# Tuning a nanobody against a DUF3892 protein

The target is a DUF3892 domain-containing protein from Algoriphagus, and the sequence used here may be one domain of it.

Target sequence: MTRLRILCCKKFQDSEQKIEITQVGGVNARGEKWAISTKDAVHGIQNGDYEFYIVHEFQELEVLVSEDPEKHLFARGLGYLHNLLEDLPDCP

The site spans strands, loops and a helical stretch. It offers nonpolar side chains (Leu4, Trp34, Ile36, Phe52), the ring of Tyr50, a positive Arg30, and the acids Glu32, Asp40 and Asp49. The binder is a nanobody of 125 residues, numbered sequentially along the chain rather than by an antibody scheme.

Starting nanobody: QVQLQESGGGLVQPGGSLRLSCAASGFTSSIKNMGWFRQAPGKEREFVAASLRIMDVTNYADSVKGRFTISTDNAKNTVYLQMNSLNSGDTAVYYCAADVKSDHLRRRPEDYDYWGQGTQVTVSS

Co-folded model of the target and the binder:
């Protein structure tokens, strides 16, 4: 199974509401940038097409799909309570 | 739309190798997935391999995993299927297919919008 590093995301935030990850992006093995919607990313993970990870503080963290009906991407760990995908830079 | 032309089929001995090519023309910038399917006589068309263009992600049917490799040359709008360690179970007409809709891999024939004419691969003892 192909493991892909997420380097960036696109975020949407209502003034008082949770940050929502709407797009994730990275670079393929040929150095070409890619970006896909969260919906397509979730679908691919659930179909077994690929796995995603991020690197935070020199640690690889797996990107998971939430069990909620509103399928979300998240990465948690390293003592943080929030979704670490939110700390990624915006995709260009 | 998109037109697909397979080539490279033929007769090969068991244990041998063969490389199929599929050249795309027309609105090739719209292609998101390229796939290979095969159909043996009396059987339904089955998934062999697919490549999702933008993330360079590939997937294979279990029966060919480790023996077949899909690759792409985006400059030529061509996808290849390198077939190694061929056996009689690989005898089939091989079809190239293109999907212009999905940013995830497609494995079912009904998911693909465009098809080539097919190329025969025969593995004989």
């Amino acid at each position: 199974m192909t493991r892909l590093r997420i380097l960036c995301c696109k975020k949407f935030q209502d003034s008082e509401q949770k940050i929502e990850i709407t797009q994730v992006g990275g670079v393929n093995a040929r150095g070409e940038k890619w970006a896909i919607s969260t919906k397509d990313a979730v679908h691919g993970i659930q179909n077994g097409d690929y796995e995603f990870y991020i690197v935070h503080e020199f640690q690889e963290l797996e990107v998971l799909v939430s069990e909620d009906p509103e399928k979300h991407l998240f990465a948690r760990g390293l003592g943080y309570l929030h979704n670490l995908l939110e700390d990624l830079p915006d995709c260009p | 739309q998109v037109q697909l032309q397979e080539s490279g089929g033929g007769l090969v001995q068991p244990g041998g190798s063969l490389r199929l090519s599929c050249a795309a023309s027309g609105f090739t910038s719209s292609i998101k997935n390229m796939g290979w399917f095969r159909q043996a006589p009396g059987k339904e068309r089955e998934f062999v391999a697919a490549s999702l263009r933008i993330m360079d992600v590939t997937n294979y049917a279990d029966s060919v995993k480790g023996r077949f490799t899909i690759s792409t040359d985006n400059a030529k709008n061509t996808v290849y299927l390198q077939m190694n360690s061929l056996n009689s179970g690989d005898t089939a007409v091989y079809y190239c297919a293109a999907d212009v809709k999905s940013d995830h891999l497609r494995r079912r024939p009904e998911d693909y919008d465009y098809w080539g004419q097919g190329t025969q691969v025969t593995v004989s003892s």

In its CDR2 loop, Met55 rests on the target's Leu4, Trp34, Ile36 and Tyr50, while Asp56 forms a salt bridge with target Arg30. Its CDR3 loop reaches the target's Asp40, His43 and Asp49.

All structures and binding effects here come from computation, not experiment. Each step mutates the reference, meaning the best nanobody so far, and is compared with it.

## The two binding loops

Problem: In step 1, what does Asp103Asn in CDR3 do?

Solution: Predicted affinity is about the same. Asp103 packs on the target's Ile36 and Asp40, placing like charges close together. Neutral Asn removes that repulsion but keeps only the Ile36 contact, and the binder's His104 loses its hydrogen bond to target His43. Removing the charge is apparently not enough, and the reference stays.

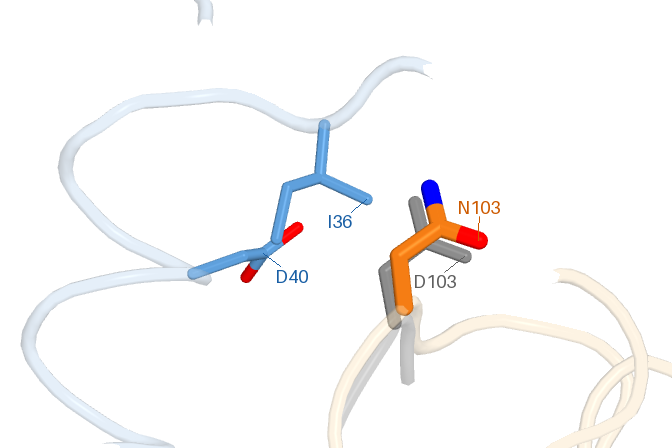
Asp103Asn, with the old side chain in gray, the new one in orange, and the target's Ile36 and Asp40 in blue. These views use one predicted model apiece and draw its polar contacts as dashes; only those that persist from model to model count as bonds in the text.

Problem: Step 2 combines Asp56Thr in CDR2 with Leu105Arg in CDR3. What follows?

Solution: The predicted effect is negative, and the pair is dropped. The variant cannot be placed reliably on the target, so its contacts are unknown. Thr cannot reproduce Asp56's salt bridge to target Arg30, and Arg replaces a leucine packed on target Asp49, but neither can be blamed alone.

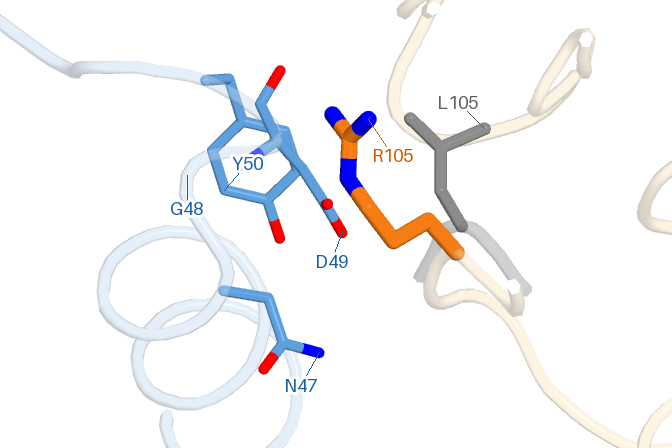
Leu105Arg, laid onto the earlier design's pose, near the target's Asn47, Gly48, Asp49 and Tyr50.

Problem: How does Ile54Val in CDR2 fare in step 3?

Solution: Predicted affinity hardly moves. Ile54 only grazes the target, whereas the smaller Val packs on target Trp34 and makes a backbone hydrogen bond to target Asn28. The loss of His104's hydrogen bond may offset these gains. Ile54 stays.

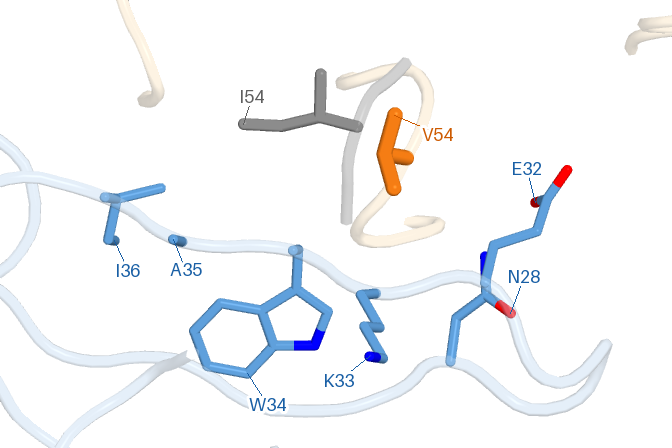
Ile54Val beside the target's Asn28, Trp34 and Ala35.

Problem: Step 4 makes Asp103Tyr and Arg107Tyr, both in CDR3. What is the effect?

Solution: Predicted affinity increases, and this becomes the reference. Tyr103 packs on the target's Ile36 and Asp40 without charge repulsion and adds a backbone hydrogen bond to target Tyr50. Tyr107 trades Arg's salt bridge with target Asp49 for a hydrogen bond and packing. His104 loses its hydrogen bond, while the binder's Met55 reaches target Phe52. Broad, neutral rings seem to suit these acidic patches, though the credit belongs to the pair.

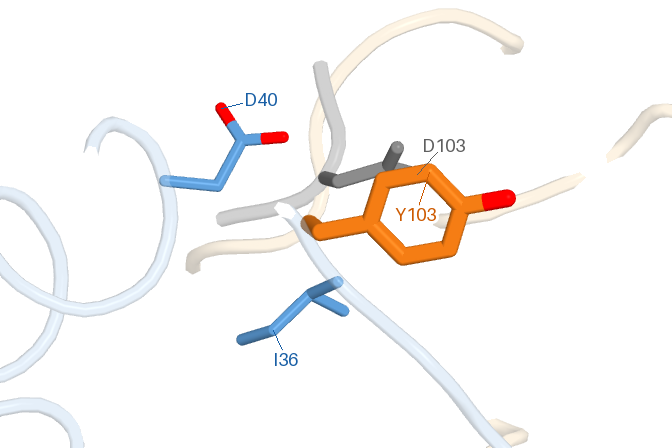
Asp103Tyr against the target's Ile36 and Asp40.

Problem: What happens when step 5 introduces Ile54Ser and Val57Ile in CDR2?

Solution: Predicted affinity decreases sharply, so both are discarded. In the current reference, Ile54 packs on target Trp34; small, polar Ser keeps the backbone bond to target Asn28 but loses that packing. Ile57 retains the target's Thr2 and Tyr50 while exchanging Asp49 for Leu4. The binder's Asp56 also loses its bond to the backbone of target Ala29. Either mutation could be unsettling the loop.

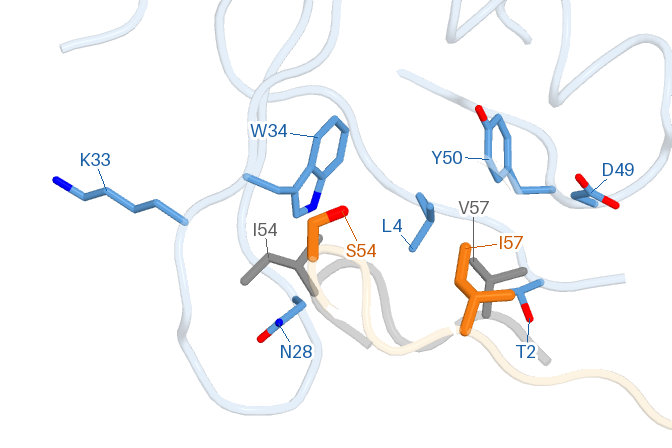
Ile54Ser and Val57Ile near the target's Thr2, Leu4, Asn28, Trp34, Asp49 and Tyr50.

Problem: Step 6 pairs Asp56Gln with Tyr103Ser. How does it compare?

Solution: The predicted effect is negative. Gln56 packs on the target's Asn28 and Arg30, but gives up the salt bridge and the bond to target Ala29. Ser103 keeps the tyrosine's partners and adds a backbone bond to target Asp40. The missing charge, the missing ring or both may be responsible, and neither mutation is kept.

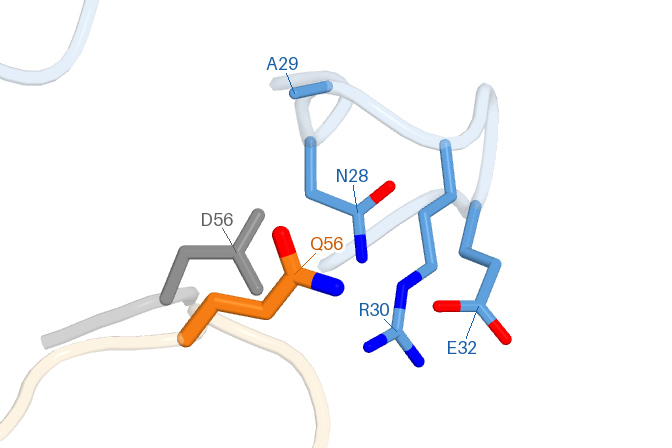
Asp56Gln by the target's Asn28, Ala29, Arg30 and Glu32.

## CDR3 at the target's Asp49

Problem: What does Leu105Arg do by itself in step 7?

Solution: Predicted affinity decreases. Arg keeps leucine's packing and backbone bond with target Asp49, and adds both a salt bridge to it and a hydrogen bond to the backbone of target Asn47. However, the binder's Arg53 and Asp56 lose their hydrogen bonds to the target's Arg30 and Ala29. A local gain may come at the expense of the other loop, and Leu105 stays.

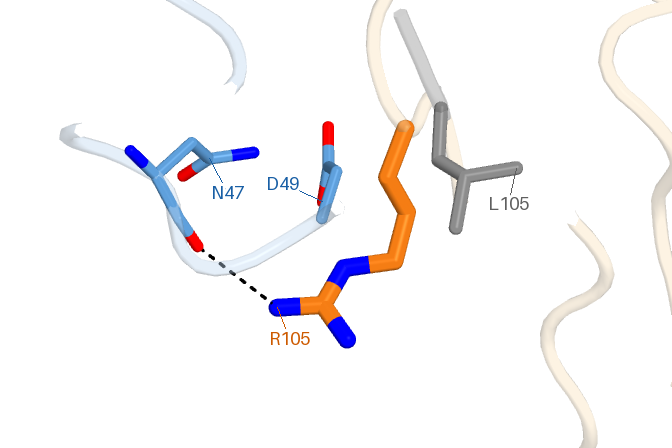
Leu105Arg beside the target's Asn47 and Asp49.

Problem: Step 8 tries the opposite charge, Leu105Asp. What results?

Solution: The predicted effect is strongly negative. The nanobody shifts, and Asp105 leaves target Asp49 to hydrogen-bond with target Ser37, close to the like charge of target Asp40. The binder's Met55 loses the target's Leu4 and Tyr50. Repulsion from Asp49 plausibly drives the move, and the mutation is rejected.

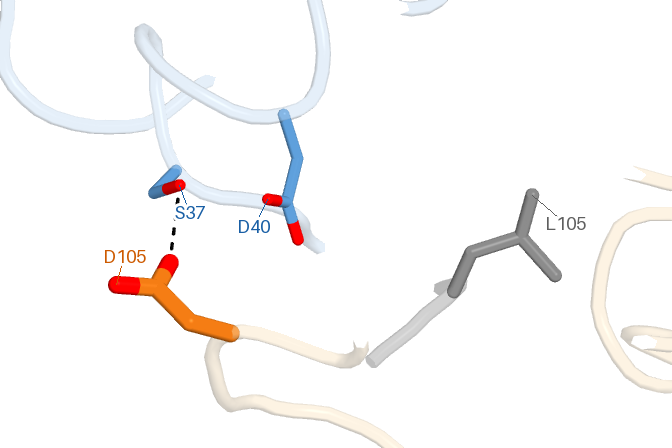
Leu105Asp, with the old binder laid onto the new pose, near the target's Ser37 and Asp40.

## CDR2 and its neighbours

Problem: In step 9, what comes of Arg53Tyr?

Solution: Predicted affinity increases, making this the new reference. Arg53 has a salt bridge with target Glu32 but sits near the equally positive target Arg30. Tyr keeps the backbone bond to Arg30, packs on it, and hydrogen-bonds to both residues. The binder's Ile54 also gains packing on target Glu32. A neutral, polar ring probably suits this pair of opposite charges because it repels neither.

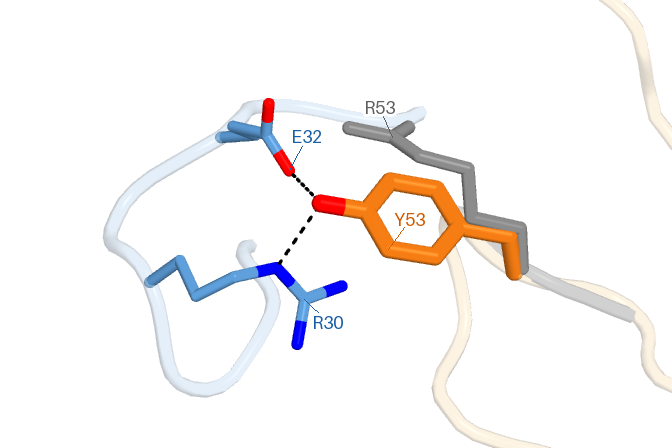
Arg53Tyr with the target's Arg30 and Glu32.

Problem: What is the effect of Ile54Pro in step 10?

Solution: Predicted affinity falls. Pro retains the contacts with the target's Asn28 and Trp34 but loses Glu32, and the neighbouring Tyr53 loses its hydrogen bonds and packing with target Arg30. Proline's rigid backbone may change how the loop presents that tyrosine. Ile54 remains.

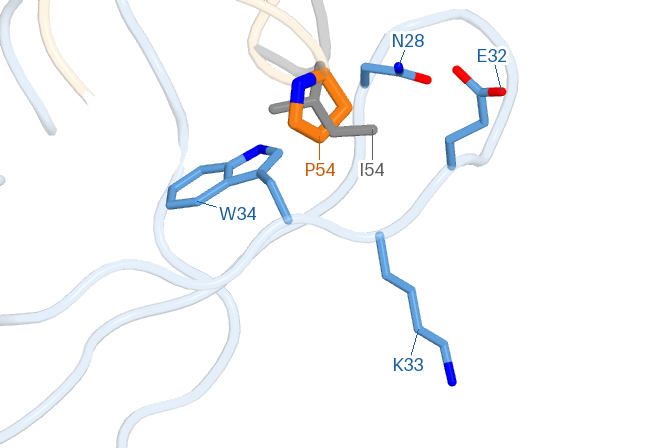
Ile54Pro near the target's Asn28, Glu32, Lys33 and Trp34.

Problem: Step 11 shortens a CDR2 side chain with Val57Ala. What happens?

Solution: The predicted effect is negative. Val57 packs on the target's Thr2, Asp49 and Tyr50, which alanine only brushes. A lone methyl group seems too small to fill this space, so valine is retained.

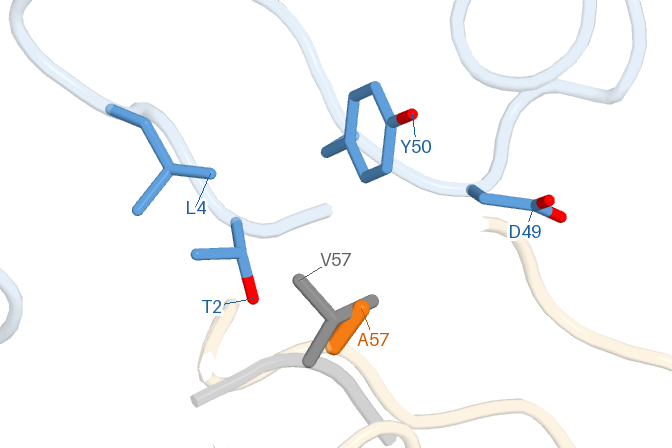
Val57Ala facing the target's Thr2, Leu4, Asp49 and Tyr50.

## Across both loops

Problem: How do Val57Ala and Leu105Val fare together in step 12?

Solution: Predicted affinity decreases greatly, and the reference stands. Ala57 packs only on target Tyr50, and Val105 touches target Asp49 without the backbone bond. The binder's Tyr107 also stops packing on Asp49, and Tyr53 loses its bond to target Glu32. The drop exceeds that of Val57Ala alone, suggesting that the second shortening adds to the cost.

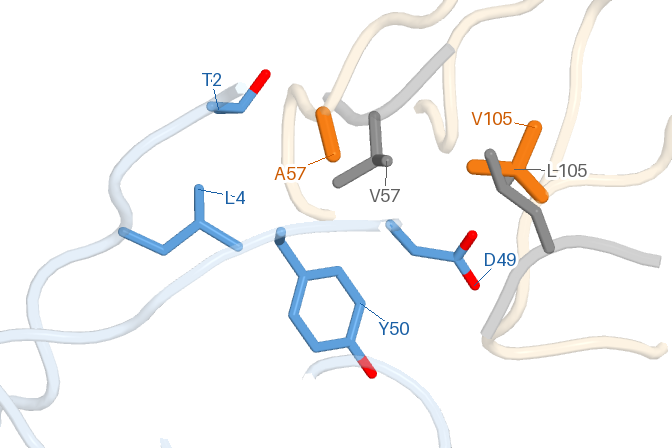
Val57Ala and Leu105Val around the target's Thr2, Leu4, Asp49 and Tyr50.

Problem: Step 13 makes Tyr53Phe and Tyr103Leu. What is the outcome?

Solution: The predicted effect is negative, and both tyrosines stay. Phe53, lacking the hydroxyl, loses the hydrogen bonds to the target's Arg30 and Glu32 and only skims Arg30. Leu103 keeps its predecessor's contacts, though Tyr107 no longer packs on target Asp49. The contacts point toward position 53, but the pair does not isolate it.

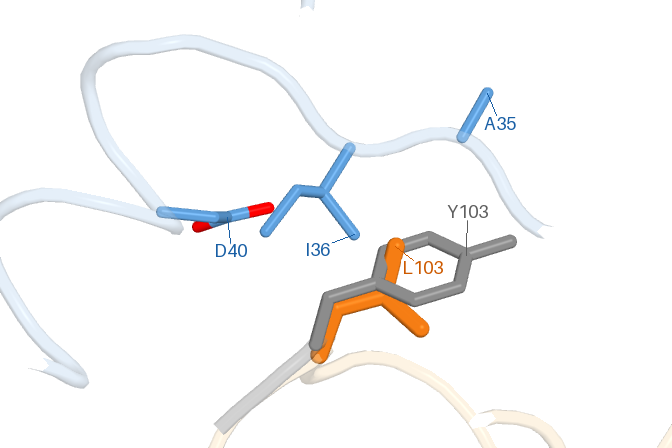
Tyr103Leu beside the target's Ala35, Ile36 and Asp40.

Problem: What does Leu105Val do alone in step 14?

Solution: Predicted affinity decreases, so leucine is kept. Val preserves the packing and backbone bond with target Asp49, and the only contact lost is between the binder's Ile54 and target Trp34. The contacts explain little here, although leucine's longer shape may simply fit better.

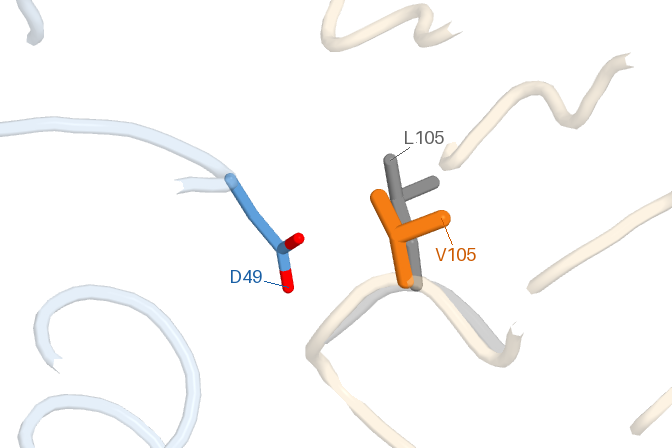
Leu105Val next to the target's Asp49.

Problem: Step 15 introduces two charges, Tyr53Glu and Leu105Lys. What follows?

Solution: The predicted effect is strongly negative, and both are dropped. No trustworthy arrangement of the complex emerges, so new contacts cannot be read. Glu could pair with target Arg30 and Lys with target Asp49, but Glu would also approach target Glu32, and both replace side chains that pack. Their separate effects are unknown.

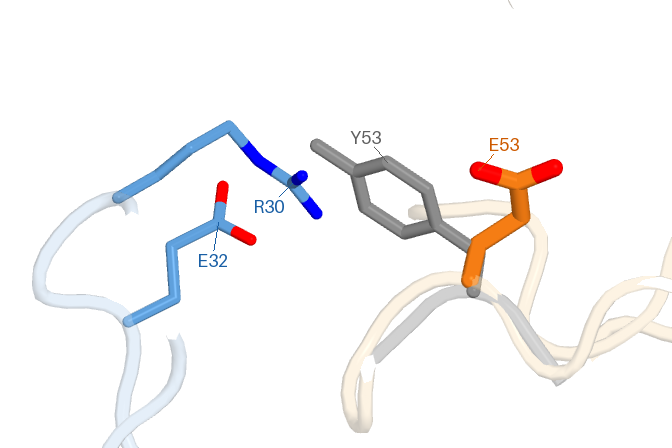
Tyr53Glu near the target's Arg30 and Glu32.

## The CDR3 rings and CDR1

Problem: In step 16, what happens with Tyr103Phe?

Solution: Predicted affinity is essentially unchanged. Phe packs on the target's Ile36 and Asp40 and keeps the backbone bond to target Tyr50, just as Tyr does. The hydroxyl appears dispensable here, though the reference keeps Tyr103.

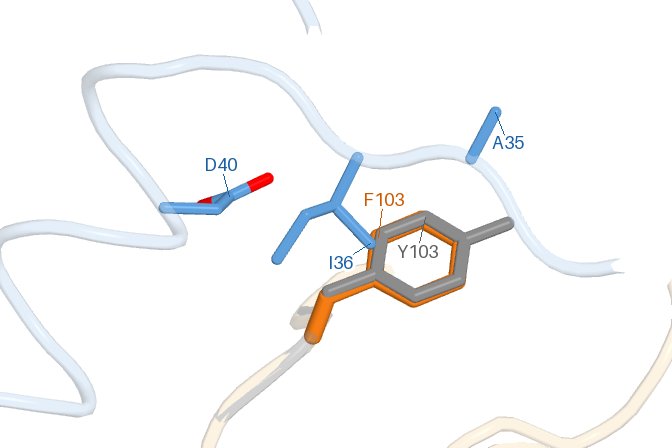
Tyr103Phe against the target's Ala35, Ile36 and Asp40.

Problem: How does the larger ring of Tyr103Trp fare in step 17?

Solution: Predicted affinity goes down. Trp has the same target partners as Tyr, but the binder's Tyr107 loses its packing on target Asp49. The extra bulk may nudge CDR3 out of position, and the mutation is set aside.

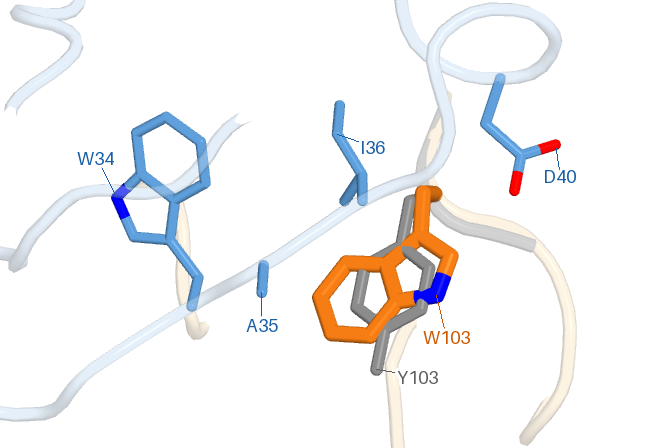
Tyr103Trp by the target's Trp34, Ala35, Ile36 and Asp40.

Problem: What does Tyr107Leu do in step 18?

Solution: Predicted affinity decreases steeply. Tyr107 both packs on target Asp49 and hydrogen-bonds to it, whereas Leu holds no lasting contact with the target. The binder's Ile54 also loses target Trp34. This position seems to need reach and a hydrogen-bond donor, so Tyr107 stays.

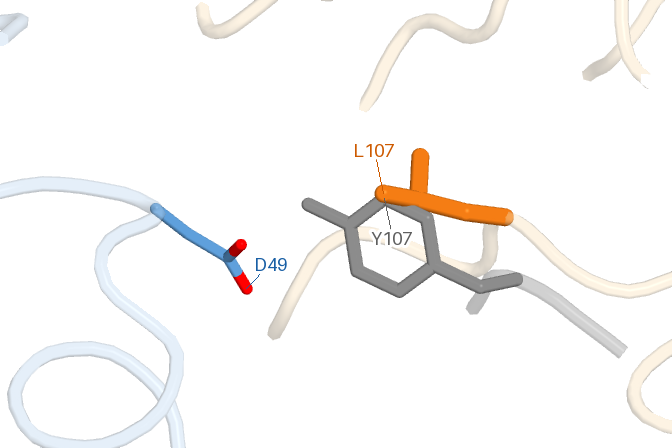
Tyr107Leu near the target's Asp49.

Problem: Step 19 makes Met34Arg in the binder's CDR1. What is the effect?

Solution: The predicted effect is positive, and this becomes the reference. Neither Met nor Arg makes a stable contact with the target, so the interface does not explain the gain. An indirect influence on the loops is possible but unproven.

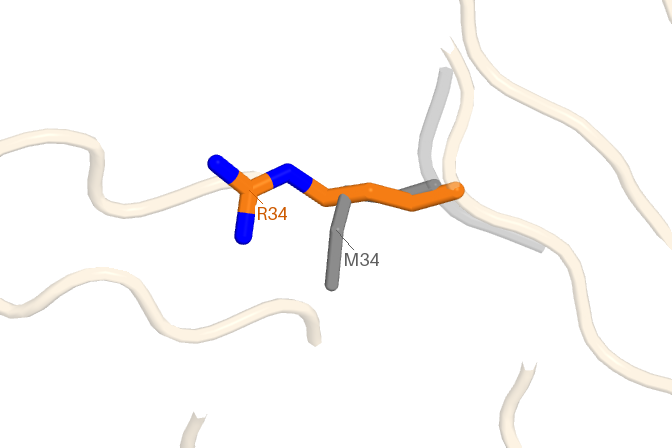
Met34Arg, with no target residue close enough to be drawn.

## What the target wants

The best design carries Met34Arg, Arg53Tyr, Asp103Tyr and Arg107Tyr. Its predicted affinity is far higher than that of the starting nanobody, and its interface is modelled with confidence.

Final nanobody: QVQLQESGGGLVQPGGSLRLSCAASGFTSSIKNRGWFRQAPGKEREFVAASLYIMDVTNYADSVKGRFTISTDNAKNTVYLQMNSLNSGDTAVYYCAADVKSYHLRYRPEDYDYWGQGTQVTVSS

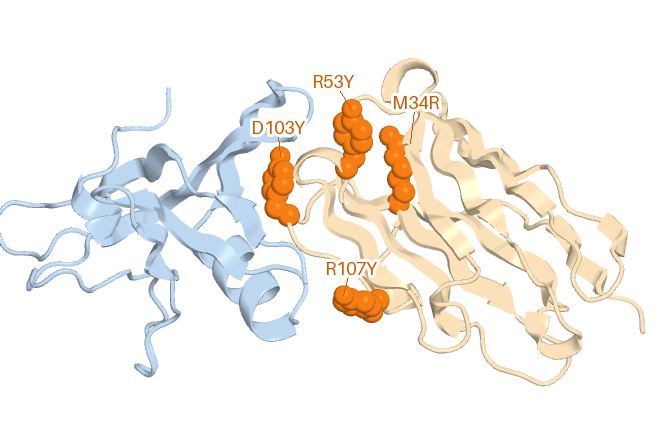
The final complex, with the target in pale blue, the binder in pale orange, and side chains that differ from the start as orange spheres.

In CDR2, the predictions favor a neutral, hydrogen-bonding ring at position 53, facing the target's Arg30 and Glu32. They favor branched nonpolar side chains at 54 and 57, against the target's Trp34 and Tyr50 respectively. Met55 covers the target's nonpolar patch but is never mutated. Asp56 pairs with target Arg30, although its replacements are tested only alongside other mutations.

In CDR3, they favor Tyr or Phe at 103 over the target's Ile36 and Asp40, with Leu105 and Tyr107 sharing target Asp49. His104, also never mutated, packs on the target's Asp40 and His43. Away from the interface, Arg at binder position 34 is favored for reasons unknown.

The predictions disfavor proline at 54, alanine at 57, tryptophan at 103, leucine at 107, and either charge or a shorter side chain at 105. Overall, they favor well-sized neutral side chains that pack against this target's charged residues, with hydrogen bonds at 53 and 107, over adding a counter-charge wherever one seems to fit.